Minibinder variants against the pentraxin domain of adhesion GPCR G6

The binder covers a patch of strands, loops and short helical segments on the pentraxin (PTX) domain of zebrafish adhesion G-protein coupled receptor G6. Aromatic and aliphatic side chains lie there among serines and a few charged groups.

Target sequence: RNQKVTMPKSSKTILRVSNSISIPVLTAFTVCFEIARTAQKATETIFTLSDAAGTSILAFEKTSNGMELFIGASYCSVDNLLTSSDITATMKPLCLTWTKSSGLIGVYFGGHYFSSICSASQIYTLQSGGLLQIAGKGSSSVSVDDQNLDGFIYNFRLWDHAMLSSELSALTCDTVGNVVDWDHSYWTIPGSSTQTDSTLSC

The starting design is a helical minibinder of 63 residues: PPFARDSGERKERALRYVANLDDEDAAEVRVVLAQAVGSGDTKGARYLRDLLEEFEEARRAAQ

Modelled complex:
Amino acid sequence: RNQKVTMPKSSKTILRVSNSISIPVLTAFTVCFEIARTAQKATETIFTLSDAAGTSILAFEKTSNGMELFIGASYCSVDNLLTSSDITATMKPLCLTWTKSSGLIGVYFGGHYFSSICSASQIYTLQSGGLLQIAGKGSSSVSVDDQNLDGFIYNFRLWDHAMLSSELSALTCDTVGNVVDWDHSYWTIPGSSTQTDSTLSC
Amino acid sequence: PPFARDSGERKERALRYVANLDDEDAAEVRVVLAQAVGSGDTKGARYLRDLLEEFEEARRAAQ
């Protein structure tokens, strides 16, 4: 559990980190991970979830519009809650929550919780997912629009419910995700996309 | 016009969703639109209005 994920900057081959477990139909979630960024890019995919047909159902990205959370076909700005420059070279935990019934999106970062409503997300139910990718997205083909994260992701976890701010502040790095957990037996991580870091003690 | 401020990709995703809506789904979108207006979510309300406009247009074209 002391390995973090990065994508090679110069690779024309899109490397994927994926999870082999089935992700259920979701009407709420909490996703947490530690993240650091070594360079700012105009566009980045931090994680994405696609169904079996390859259709994106959930993604967290930096776009030309700032930091955005994509829920189904909706695009919810979170840039007022977390700007791109808030993610620095220091590894820090970040959690995102979503509740379909209210459209509430929560961001927990740096020990602080902020939230906003994205009403457009309320009309979507996240269908069961086939492929979860972190630190990038894509196919086996290389494109000129490389969206890999120049940075690191560690301890990626997913729950099927939206945690309250009090629950988020009580999380430890040992708390197990009930949908996705940082168990390397279920992840497909190319060797070129991992680094051992002894400071990551969970 | 609907989705005038959206990228082509975002508009396409929204139109694919509209193509699969039935009247029950559209009724749910109308409920959520009322909630967005009530909560002051102007971006969300615009998105939902644009979806409903496209849904009504598609329904008229199919008659």

All structures and outcomes here come from computational prediction, and none has been checked by experiment. Replacements are always in the binder, and each variant is built on and compared with the current lead, the best design so far.

The first variant combines L33->I, Q35->L and Y47->F and is a far poorer predicted binder. In helix 3, binder Y47 rests against target Y75 and A120 and hydrogen-bonds to target Y124. Phenylalanine lacks the hydroxyl for that bond and lies against target A73 and S74 instead. In helix 2, L35 gives up a hydrogen bond to target Q122, while position 33 makes no steady contact. Either lost bond could contribute.

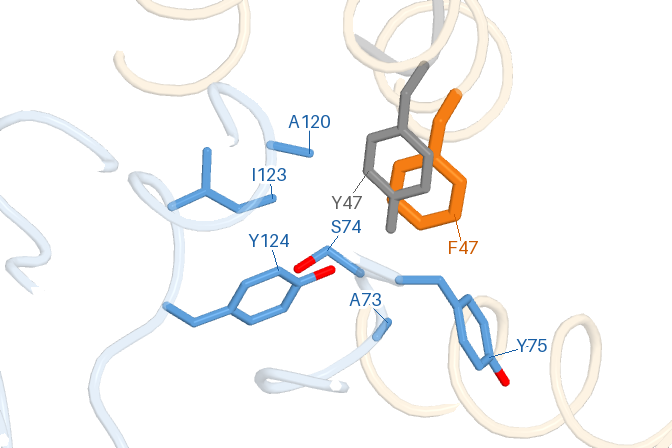
Y47->F, with the old side chain in gray, the new one in orange and target residues, including A73, S74, Y75 and Y124, in blue. Throughout, dashed lines are the polar contacts of just the one model drawn; the text goes by what most predictions agree on, which may be fewer bonds.

R10->H, in helix 1, leaves predicted binding about the same and is not kept. Arginine forms a salt bridge with target E68 and lies across target F70 and Y75. Histidine retains the aromatic contacts and hydrogen-bonds to E68, which suggests that a polar partner can stand in for the salt bridge.

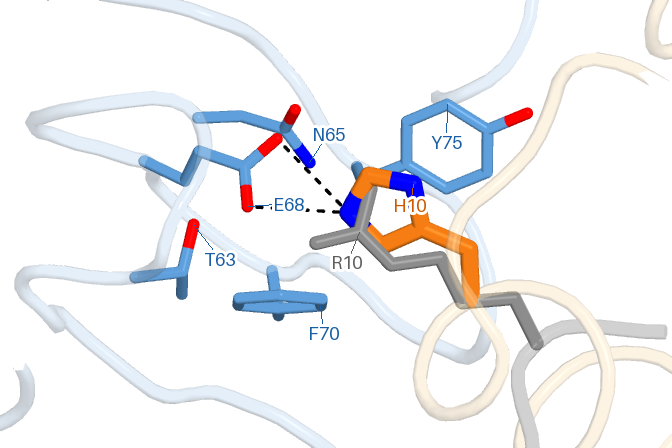
R10->H beside target E68, F70 and Y75.

Together, R10->F, E28->Q and Q35->S are predicted to weaken binding greatly. The variant cannot be placed reliably on the target, so its contacts are unknown. The replacements remove the charges that pair with target E68 and K100 and shorten the side chain that reaches target Q122, but their effects cannot be separated.

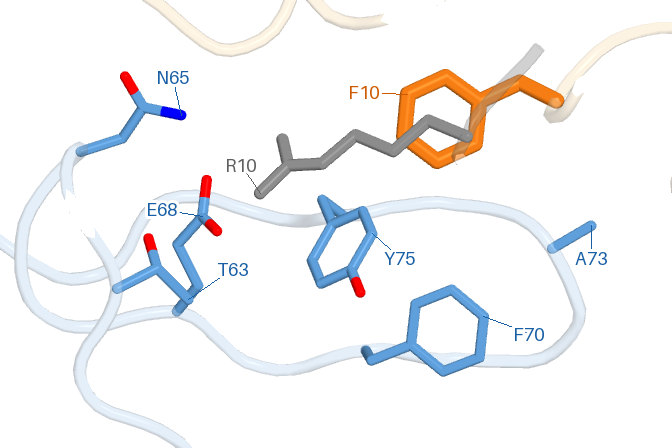
R10->F near target E68, F70, A73 and Y75.

G44->S, in helix 3, is predicted to strengthen binding. Glycine only grazes target S119 and A120, whereas serine fits against both and hydrogen-bonds to their backbone. A small polar side chain seems to fill a gap here and satisfy exposed backbone groups, even though binder Q35 loses its bond to target Q122. This variant becomes the current lead.

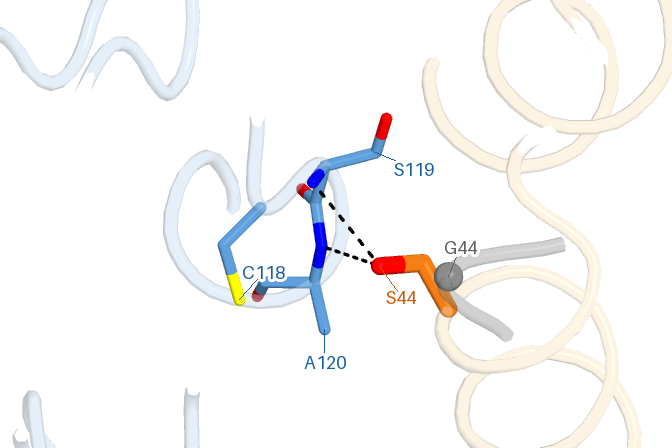
G44->S beside target C118, S119 and A120.

With R10->Y, Y47->V and L51->V, the design is a much poorer predicted binder. Y10 keeps the aromatic contacts and bonds to the backbone of target A73, but loses the salt bridge to target E68. V47 still meets target Y75 and A120, yet cannot make the tyrosine's hydrogen bonds to target A73 and Y124. V51 settles against target I123. The lost polar contacts plausibly outweigh the gains.

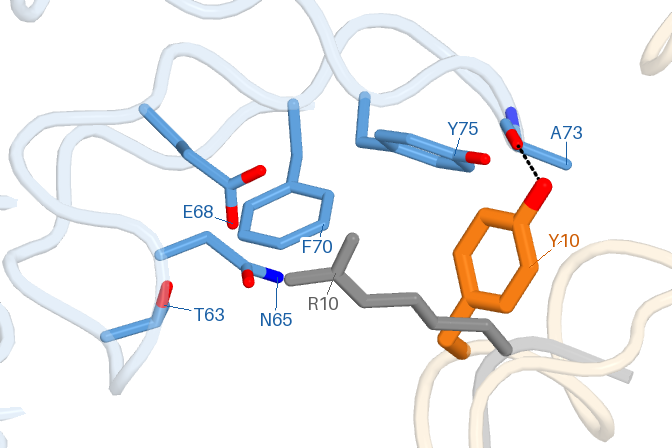
R10->Y with target E68, F70, A73 and Y75.

Combining R10->H, Q35->L and Y47->H is predicted to weaken binding sharply, and no dependable bound arrangement emerges. Histidine at 10 is tolerated alone in the starting design, and binder Q35 only brushes target Q122 in the current lead. Suspicion therefore falls on the loss of binder Y47, though this variant does not isolate it.

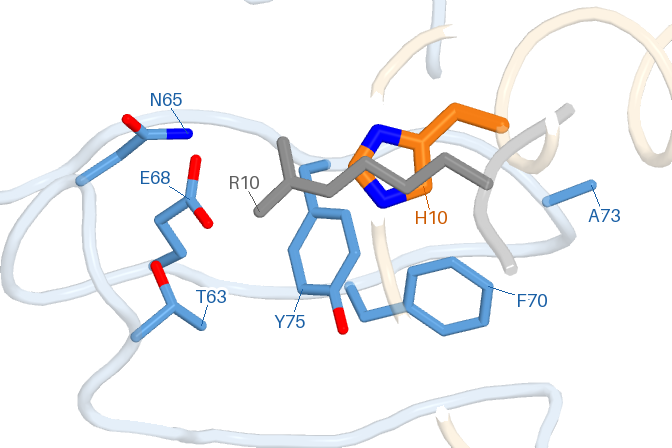
R10->H among target N65, E68, F70 and Y75.

The variant carrying Y17->F, R46->L and Y47->F is a poorer predicted binder. F17, in helix 1, stays against target I123 and Y124 but loses the hydrogen bond to the I123 backbone. F47 likewise stays at the interface without its bonds to target A73 and Y124. Position 46 has no lasting contact before or after. The tyrosine hydroxyls, one or both, probably supply something that the rings alone do not.

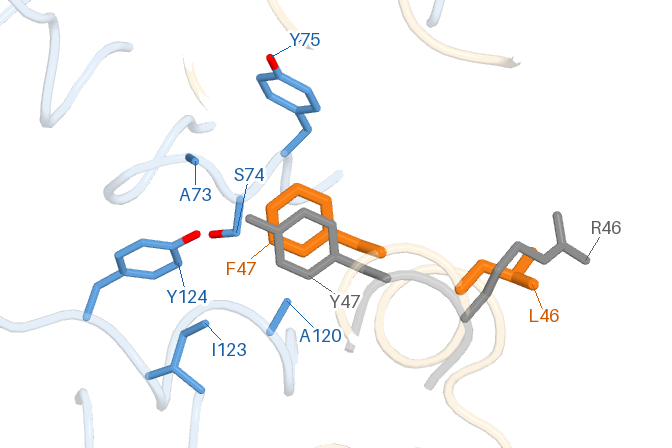
Y47->F and R46->L, shown with target A73, S74, A120 and Y124.

On its own, L51->W in helix 3 is predicted to weaken binding greatly. Leucine lightly touches target I123 and Y124. Tryptophan presses against I123, while binder Y17 loses its packing there and binder V32 loses contact with target S119. The large ring may crowd its neighbors, so a closer contact at one position need not improve the whole interface.

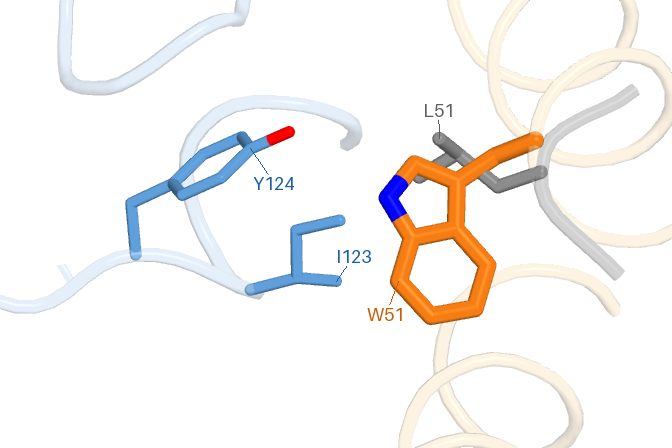
L51->W next to target I123 and Y124.

R16->S, Y17->I and D41->K give a far poorer predicted binder, whose position on the target is too uncertain to read. In the current lead, R16 only skims target T55, but Y17 bonds to the backbone of target I123, and the loop residue D41 bonds to the backbone and side chain of target S119. Isoleucine has no hydroxyl and lysine cannot accept hydrogen bonds as aspartate does, so either could be costly.

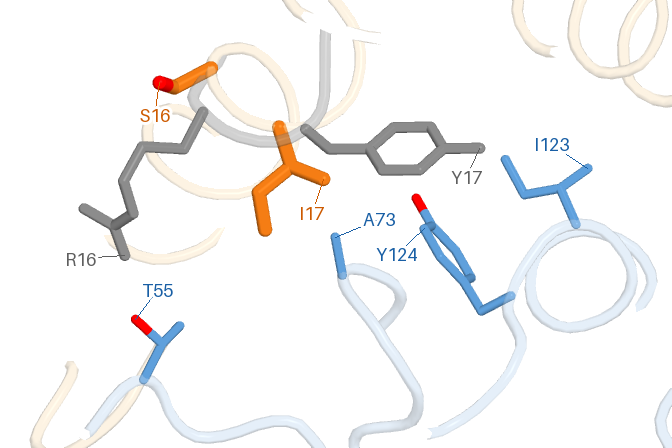
Y17->I and R16->S with target T55, A73, I123 and Y124.

Predicted binding is essentially unchanged by E28->W, in helix 2, and the current lead stays. The salt bridge to target K100 gives way to a hydrogen bond with the backbone of target Q122 and contact with target I123. This looks like an even trade, suggesting that the charge at 28 is dispensable.

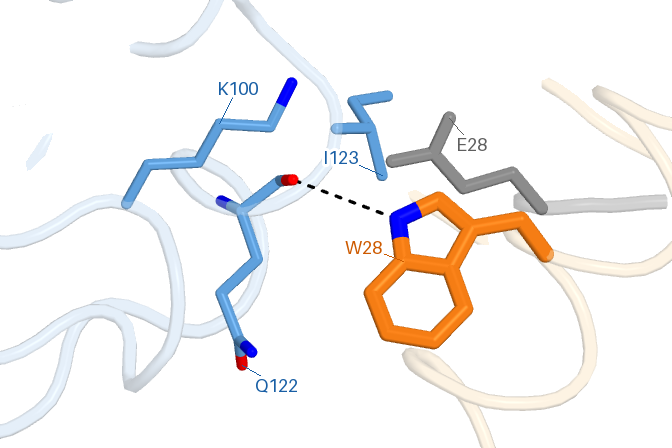
E28->W near target K100, Q122 and I123.

The set R16->A, V32->Q and L51->I is predicted to weaken binding by a wide margin. In helix 2, binder V32 nestles against target S119, Q122 and I123. Glutamine adds a hydrogen bond to Q122 but no longer meets S119. A16 loses a marginal contact, and I51 touches as lightly as leucine. A longer polar side chain may suit position 32 poorly, although binder D6 and R10 also lose contacts with target Y75.

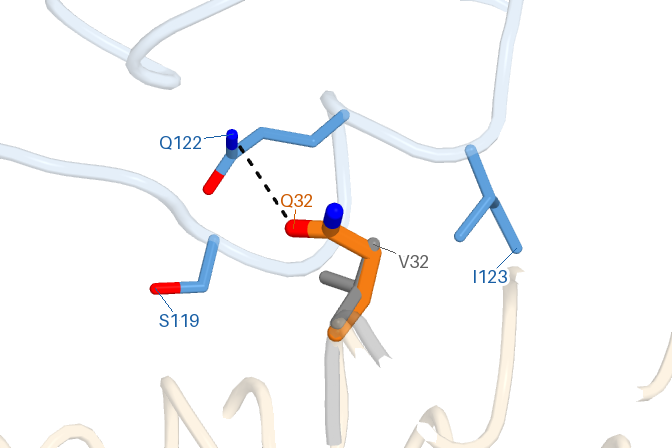
V32->Q beside target S119, Q122 and I123.

R10->K, E28->L and S39->R make a better predicted binder. K10 preserves the salt bridge to target E68 and the contacts with target F70 and Y75. L28 exchanges the salt bridge to target K100 for nonpolar contact with target I123. In helix 2, S39 hardly reaches target S119, whereas arginine lies along target I117 and hydrogen-bonds to target S119, Q122 and the backbone of S102. That network is a plausible source of the gain, but no replacement is tested alone. All three pass into the current lead.

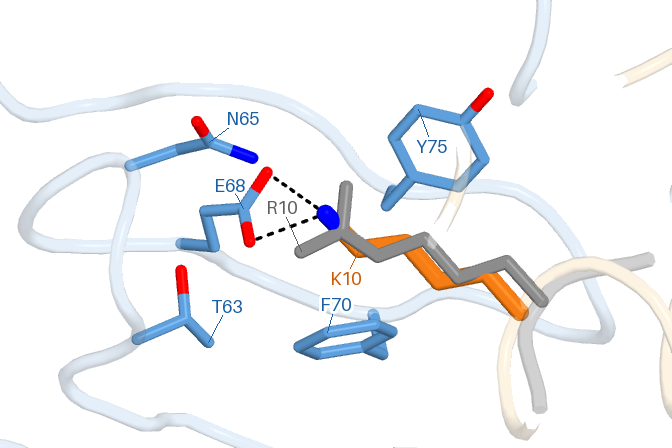
R10->K with target N65, E68, F70 and Y75.

F55->W, in helix 3, makes no appreciable difference to predicted binding and is not carried forward. Neither ring has steady contact with the target, so the added bulk probably lies outside the interface.

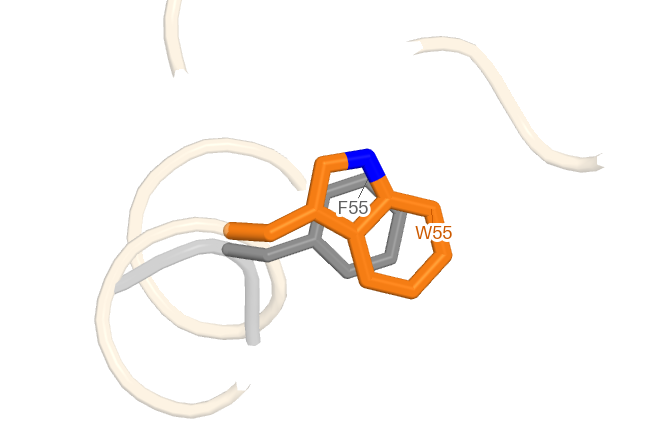
F55->W, with no target residue near enough to draw.

R5->G, N20->R and L21->M are jointly predicted to strengthen binding, and the variant becomes the current lead. Positions 5 and 21 lie in loops and position 20 in helix 1. None touches the target consistently before or after, so the contacts do not explain the gain.

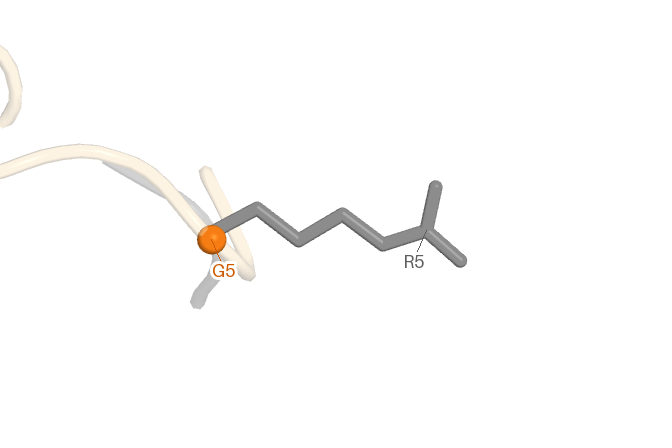
R5->G, with no target residue within drawing range.

A variant with A36->T, L48->I and L51->K is a much poorer predicted binder, and its complex cannot be modelled with confidence. In the current lead, A36 sits at the edge of target S119, L48 lies against target A120 and I123, and L51 borders target I123 and Y124. Branching near the backbone at 36 or 48 could disturb the helices, and a charge at 51 may be ill suited to its nonpolar neighbors.

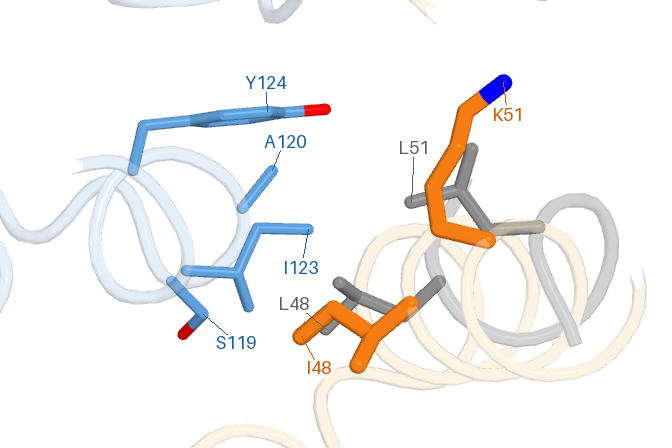
L48->I and L51->K with target S119, A120, I123 and Y124.

The best design overall carries R5->G, R10->K, N20->R, L21->M, E28->L, S39->R and G44->S, and is a far better predicted binder than the start.

Its sequence is: PPFAGDSGEKKERALRYVARMDDEDAALVRVVLAQAVGRGDTKSARYLRDLLEEFEEARRAAQ

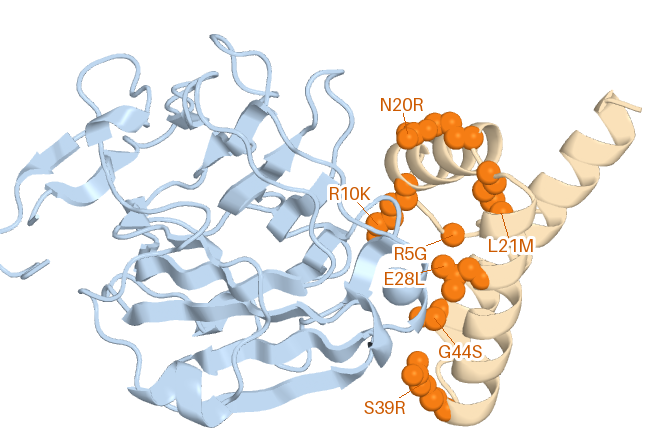
The final complex, with the target in pale blue, the binder in pale orange and side chains that differ from the start as orange spheres.

The predictions favor a binder that covers the target's stretch from S119 to Y124 with both nonpolar contact and hydrogen bonds. Aliphatic side chains at binder positions 28, 29, 32 and 48 surround target I123. Beside them, binder D41, a small serine at 44 and a long arginine at 39 bond to target S119 and its neighbors, with only the serine's benefit shown in isolation. Tyrosines are favored at binder positions 17 and 47, next to target Y124. On the adjoining strands, binder D6 bonds to target Y75, and position 10 suits lysine, arginine or histidine, which can lie over target F70 and Y75 while offering a polar group to target E68.

The clearest thing to avoid is tryptophan at binder position 51. On the weaker evidence of combined replacements, the predictions also disfavor giving up either interface tyrosine, phenylalanine or tyrosine at 10, glutamine at 32, and lysine at 41 or 51. Binder positions 28 and 55 are more forgiving, each accepting tryptophan with little change in predicted binding.